The target was a protein from Planctomycetota that carries a DNA-binding domain of the methylated-DNA-[protein]-cysteine S-methyltransferase type. Its site combined a helix near the N-terminus with a tryptophan-bearing loop farther along the chain.

The target sequence, possibly a single domain, was: MASTRAAEVAEVLWELKRAGKVATYTAIARRAGFSAGANGRAMKACLKTIRRDWPHLQWWRAISDDKTVKAGGEQEGHLKEIGIEPSGDPQDGRASLIVEDEAVMNWEAAEETEAAELG

The starting antibody Fv was: VH: QVQLQQPGAELVQPGTSVRLSCKASGYTFTNSIMHWVKQRPGQGLEWIGEIDPADGDTNYNEKFKTKATLTVDKSSSTAYMQLSSLTSEDSAVYYCTRAKSPLGAFDYWGQGTLVTVSA VL: DIQMTQSPASLSASVGETVTITCRASGNVFNRLAWYQQKQGKSPQLLVYNTNKLQDGVPSRFSGSESGTQYSLKINSLQPEDFGSYYCQHTGSYPFTFGSGTKLELK

All structures and outcomes described here were computed, and none was measured. Numbering runs sequentially along each chain. Antibody residues are marked VH or VL, and unmarked residues belong to the target. Each candidate made one swap in the template, the best design up to that point.

The first candidate, VH N31D, changed a CDR-H1 asparagine that only grazed Trp14 and Arg18. When it was modeled, the complex was essentially unaffected. The aspartate stayed just as peripheral, probably too loosely placed for its charge to pair usefully with Arg18.

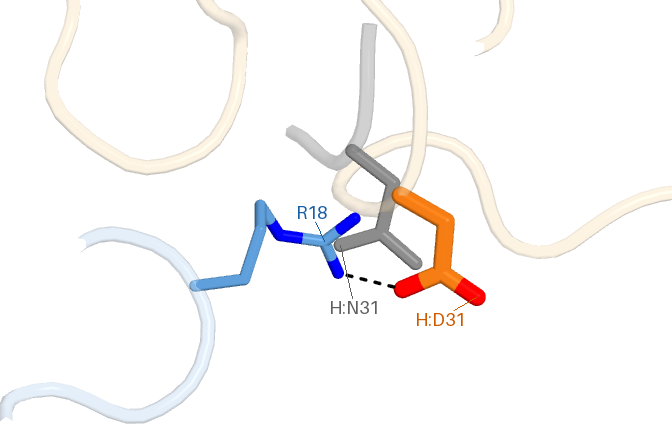
VH N31D is shown near target Arg18, with the old side chain gray, the new one orange and target residues blue. Dashes in these pictures mark polar contacts in a single prediction; the discussion ignores those that don't recur across predictions.

VL R32T replaced a CDR-L1 arginine that lay against Ala7 and formed salt bridges with Glu8 and Glu11. By the model's reckoning, this variant was a far weaker binder than the template. It could not be reliably placed on the target, presumably because a short, neutral threonine could not bridge to the glutamates.

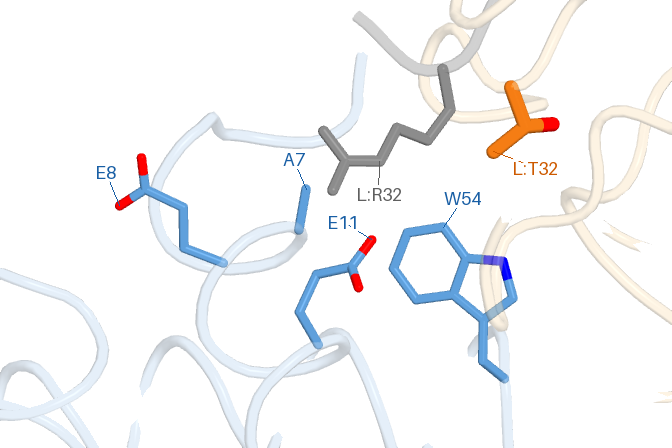
VL R32T is shown with target Ala7, Glu8, Glu11 and Trp54.

VL F30W enlarged a CDR-L1 ring that rested on Thr49 and Trp54. With it in place, predicted binding was about the same as the template's. The indole kept those contacts and spread over Ser3, Thr4, Ala6 and Ala7, while VH Asp52 lost its salt bridge to Arg18. The patch apparently had room for a larger ring without rewarding it.

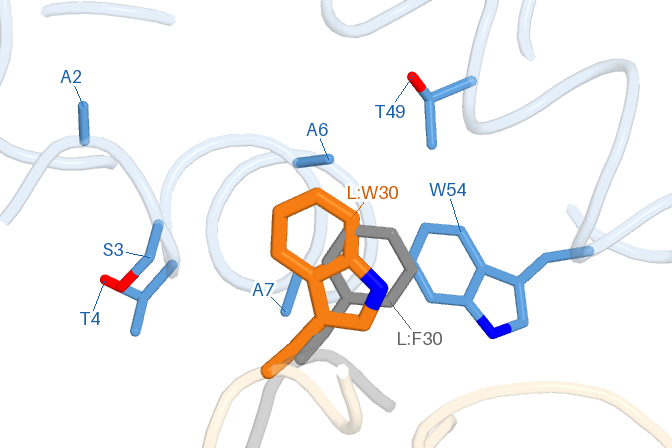
VL F30W is shown with target Ser3, Thr4, Ala6, Ala7, Thr49 and Trp54.

VH L103R altered a CDR-H3 leucine nestled among Ala7, Ala10 and Trp54. When it was modeled, the complex was severely destabilized. No dependable binding geometry emerged. A long, charged side chain was probably a poor fit for this snug, largely nonpolar spot.

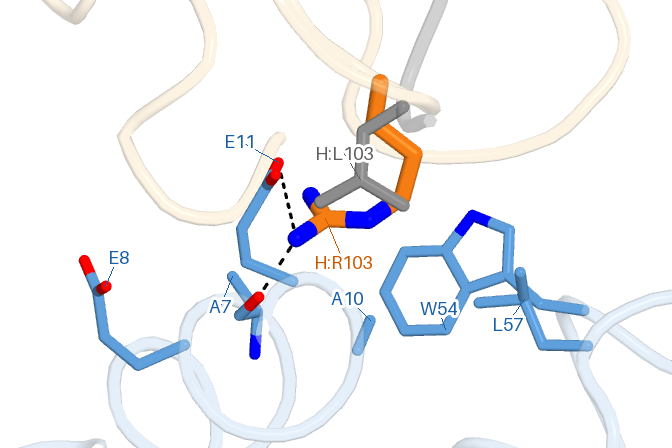
VH L103R is shown with target Ala7, Ala10, Glu11 and Trp54.

VH N59E changed a CDR-H2 asparagine that leaned on His56. The model judged this variant about as good a binder as the template. Glutamate kept the contact and VL Phe30 picked up Ala7, but the added charge seemed to find no partner.

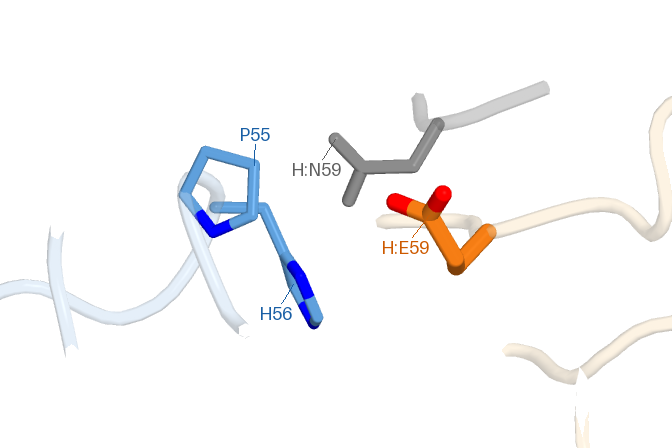
VH N59E is shown beside target Pro55 and His56.

VH P102L replaced a CDR-H3 proline touching Trp14 and Leu57. With this swap, predicted binding stayed near the template's. Leucine kept those neighbors and added Ala10, and the backbones of VH Leu102 and VH Leu103 hydrogen-bonded to Glu11. The loss of VH Asp52's bridge to Arg18 may have offset these gains.

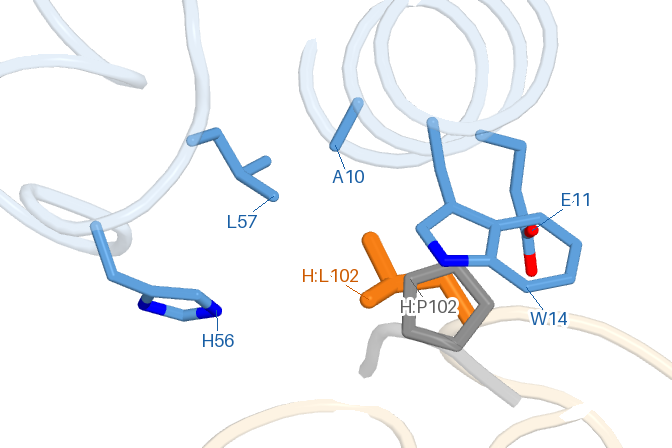
VH P102L is shown with target Ala10, Glu11, Trp14 and Leu57.

VH S32A removed the hydroxyl from a CDR-H1 serine that brushed Trp14. In the model, the complex was about as stable as before. Alanine made no lasting target contact, although VH Thr28 gained a backbone-to-backbone hydrogen bond with Glu117. The serine had probably contributed little.

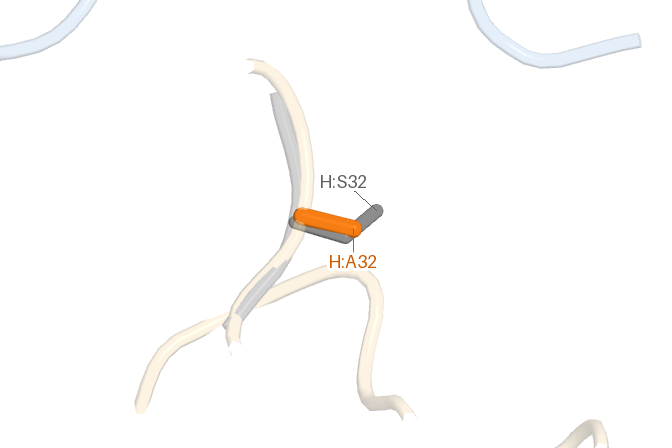
VH S32A is shown with the old binder overlaid on the new pose and no target residue close enough to draw.

VL R32A returned to the arginine that spanned Ala7, Glu8 and Glu11. By the model's reckoning, this variant bound far more weakly than the template. As with threonine, no trustworthy pose was found, which again pointed to the missing salt bridges.

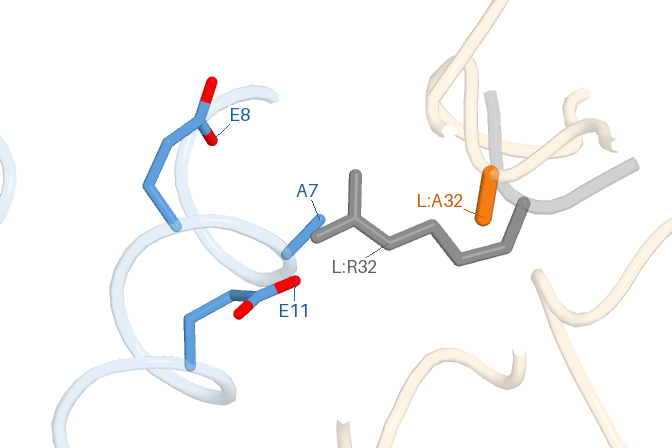
VL R32A is shown with target Ala7, Glu8 and Glu11.

VL G92M added a side chain to a CDR-L3 glycine that just skimmed Trp54. With it in place, predicted binding was weaker than the template's. Methionine reached Ser3 and Trp54, but VL Phe30 lost Trp54, VL Asn31 lost Thr4, and VH Asp52 lost its bridge to Arg18. The extra bulk seemed to crowd out CDR-L1.

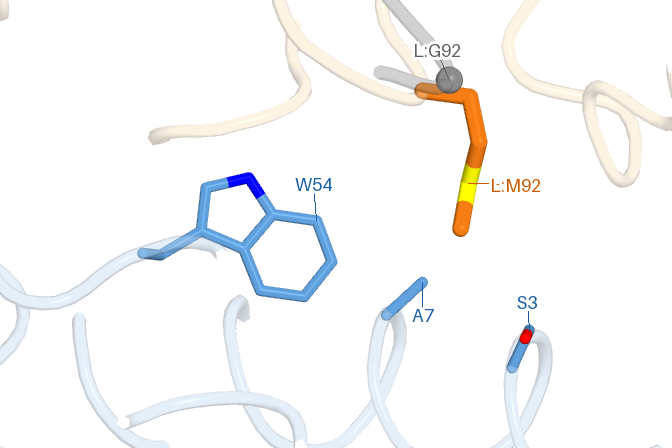
VL G92M is shown with target Ser3, Ala7 and Trp54, the old binder overlaid on the new pose.

VL Y94N shortened a CDR-L3 tyrosine that hydrogen-bonded to His56. When it was modeled, the complex was stabilized, and this candidate became the template. The backbone of VL Asn94 now bonded to Asp53. VH Asn59 also bonded to the backbone of Asp53, while VH Asp57 met His56 and hydrogen-bonded to Gln58. Removing the large ring may have let both chains settle closer to this loop.

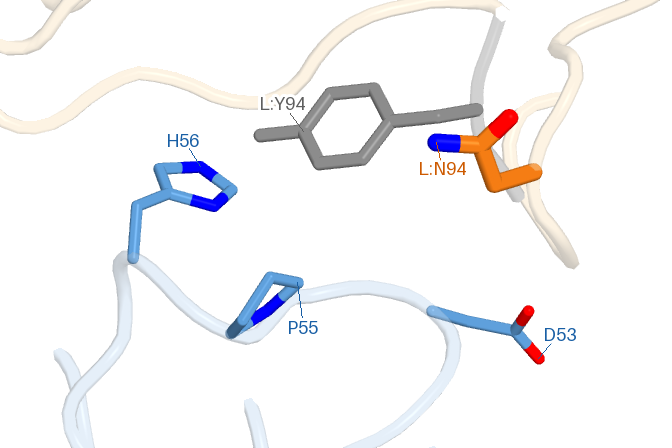
VL Y94N is shown with target Asp53, Pro55 and His56.

VL F30Y added a hydroxyl to the ring that now touched Thr4, Ala6, Ala7 and Trp54. The model rated this variant level with the template. Tyrosine lay against Ala7, Thr49 and Trp54 and hydrogen-bonded to Arg52 and Asp53, but VH Glu50 and VH Asp57 lost hold of His56. As with tryptophan, keeping a ring seemed to matter more than which ring it was.

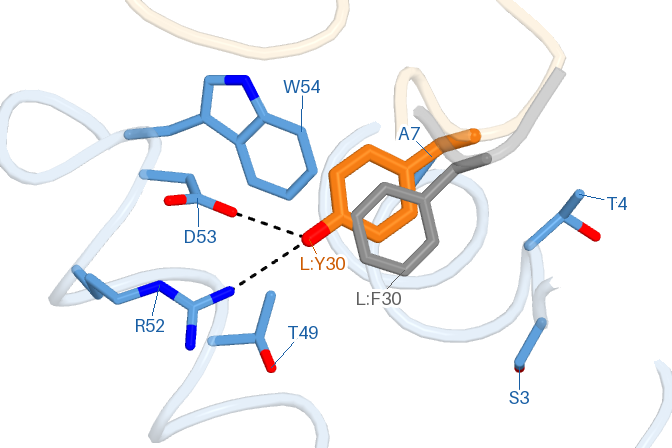
VL F30Y is shown with target Ala7, Thr49, Arg52, Asp53 and Trp54.

VL S93P replaced a CDR-L3 serine that made only glancing contact with Asp53 and Trp54. With proline in place, predicted binding was stronger, and the swap joined VL Y94N in the template. Proline sat against Asp53. VH Asn59 hydrogen-bonded to His56 as VH Glu50 and VH Asp57 left it, and both VH Ser101 and the backbone of VH Leu103 bonded to Glu11. Since VL F30Y had produced some of the same shifts without benefit, the gain may have come from proline's own fit and its stiffening of the loop.

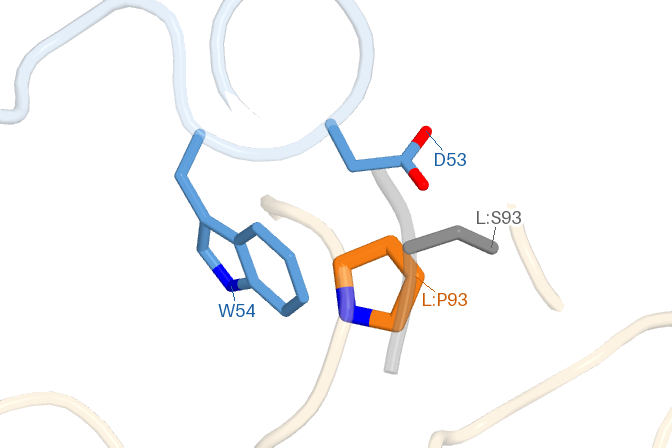
VL S93P is shown beside target Asp53 and Trp54.

VL F30D put a carboxylate in place of the ring lying across Thr4, Ala7, Thr49 and Trp54. In the model, the complex was greatly destabilized. The pose shifted, aspartate touched only Ser3, and VH Asn59 and VH Ser101 lost His56 and Glu11, respectively. A small, charged group probably could not cover the patch as the aromatic residues had.

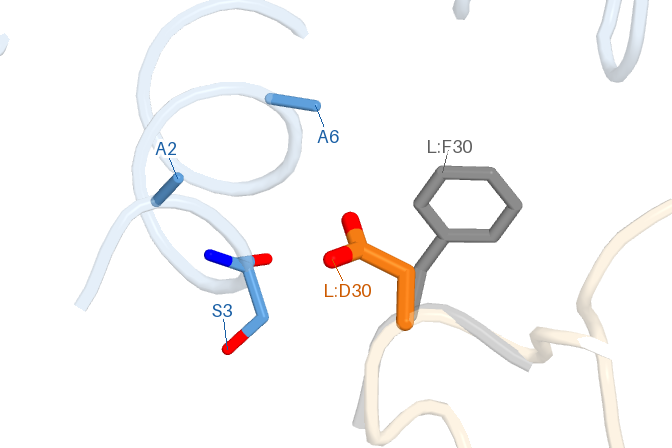
VL F30D is shown with target Ala2, Ser3 and Ala6, the old binder overlaid on the new pose.

VL R32L put a hydrophobic side chain where arginine paired with Glu8 and Glu11. By the model's reckoning, this variant was much weaker than the template. Leucine found Ala7 and Trp54, but the salt bridges were gone, as were the backbone bonds from VH Leu103 to Glu11 and from VL Asn94 to Asp53. Nonpolar contact apparently could not substitute for a long, positive side chain.

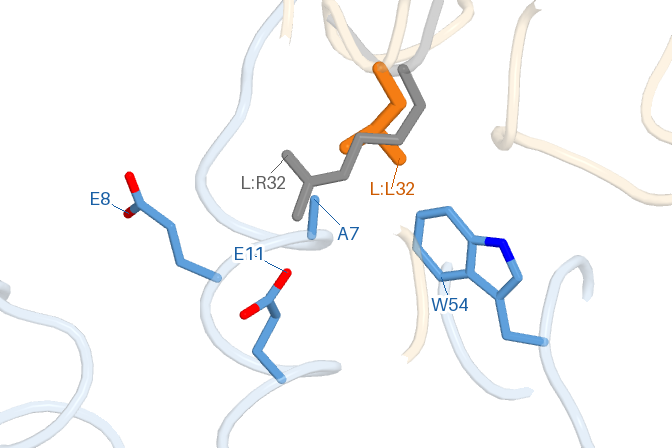
VL R32L is shown with target Ala7, Glu8, Glu11 and Trp54.

VH D52E lengthened a CDR-H2 aspartate that touched Trp14 and formed a salt bridge with Lys17. With it in place, predicted binding was stronger, and this swap also entered the template. Glutamate kept both interactions, lay along Lys17 and hydrogen-bonded to Trp14, while VH Asn31 bonded to Arg18. The extra methylene likely let one carboxylate serve both the lysine and the indole.

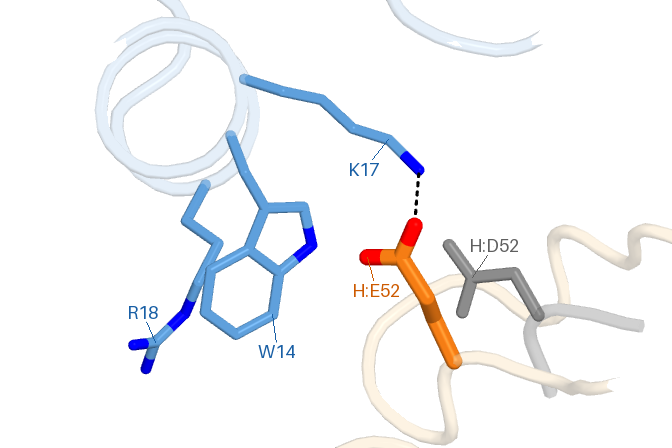
VH D52E is shown with target Trp14, Lys17 and Arg18.

VH L103W enlarged the leucine that now contacted Ala7, Glu11 and Trp54 and bonded to Glu11 through its backbone. When it was modeled, the complex was sharply destabilized. Tryptophan touched Ala10, Glu11, Trp54 and Leu57, but the backbone bond vanished, VH Ser101 lost its bond to Glu11, and VL Asn94 lost Asp53 and His56. Like arginine, it was probably too large for the space.

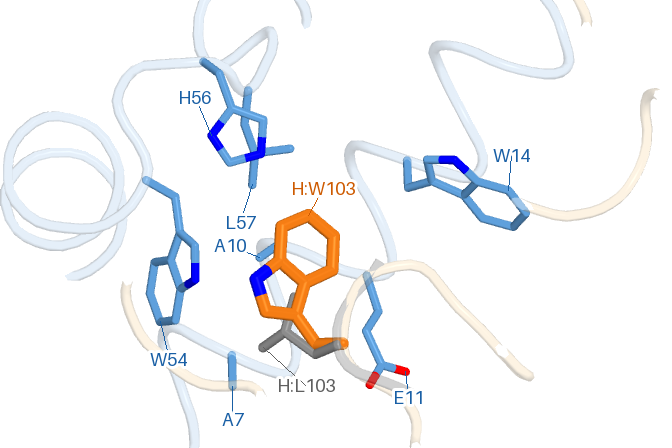
VH L103W is shown with target Ala10, Glu11, Trp54 and Leu57.

VL N94D charged the asparagine that touched His56 and bonded backbone-to-backbone with Asp53. The model found this variant as good a binder as the template, which was retained. Aspartate preserved both contacts, though VH Asn59 lost its hydrogen bond to His56. Compact size seemed to count for more here than charge.

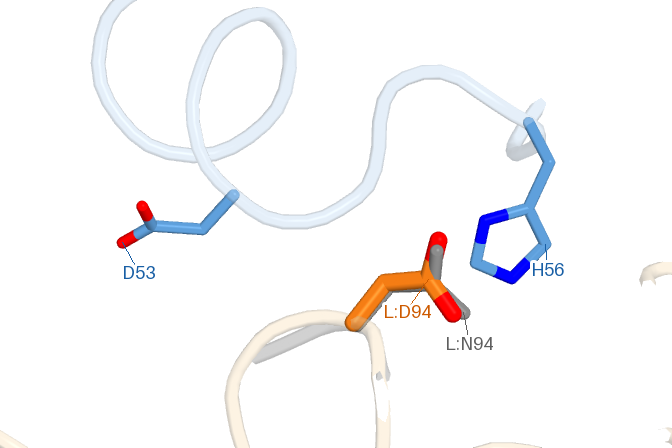
VL N94D is shown with target Asp53 and His56.

The best design overall combined VH D52E with VL S93P/Y94N. It had a confidently modeled interface and was predicted to bind far better than the starting antibody.

Its sequence was: VH: QVQLQQPGAELVQPGTSVRLSCKASGYTFTNSIMHWVKQRPGQGLEWIGEIEPADGDTNYNEKFKTKATLTVDKSSSTAYMQLSSLTSEDSAVYYCTRAKSPLGAFDYWGQGTLVTVSA VL: DIQMTQSPASLSASVGETVTITCRASGNVFNRLAWYQQKQGKSPQLLVYNTNKLQDGVPSRFSGSESGTQYSLKINSLQPEDFGSYYCQHTGPNPFTFGSGTKLELK

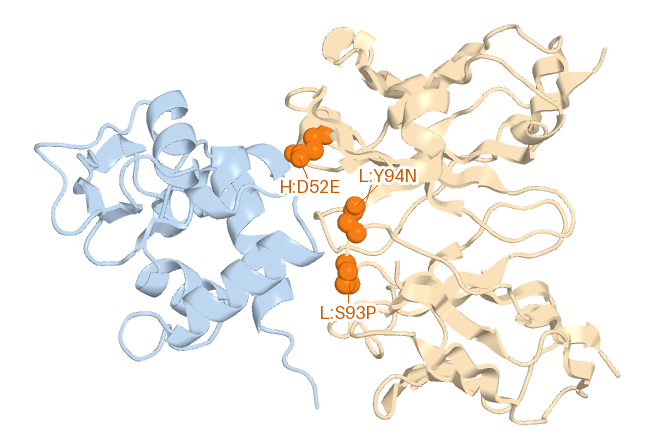
The final complex is shown with the target pale blue, the binder pale orange and the changed side chains as orange spheres.

The predictions favored three anchors: arginine at VL 32 to pair with Glu8 and Glu11, a medium-sized hydrophobic leucine at VH 103 against Ala7 and Trp54, and an aromatic ring at VL 30 over Thr49 and Trp54. Around Trp14 and Lys17, they favored the longer reach of glutamate at VH 52, supported by salt bridges from VH Asp55 and VH Asp57 to Lys17. Along the loop from Asp53 to His56, they favored a compact CDR-L3, with glycine at VL 92, proline at VL 93 and asparagine or aspartate at VL 94.

The changes to avoid, by the same predictions, were neutral residues at VL 32, oversized ones at VH 103, a small acid at VL 30 and added bulk at VL 92. The swaps tried at VH 31, 32, 59 and 102 made little difference, and extra contacts alone did not reliably improve predicted binding.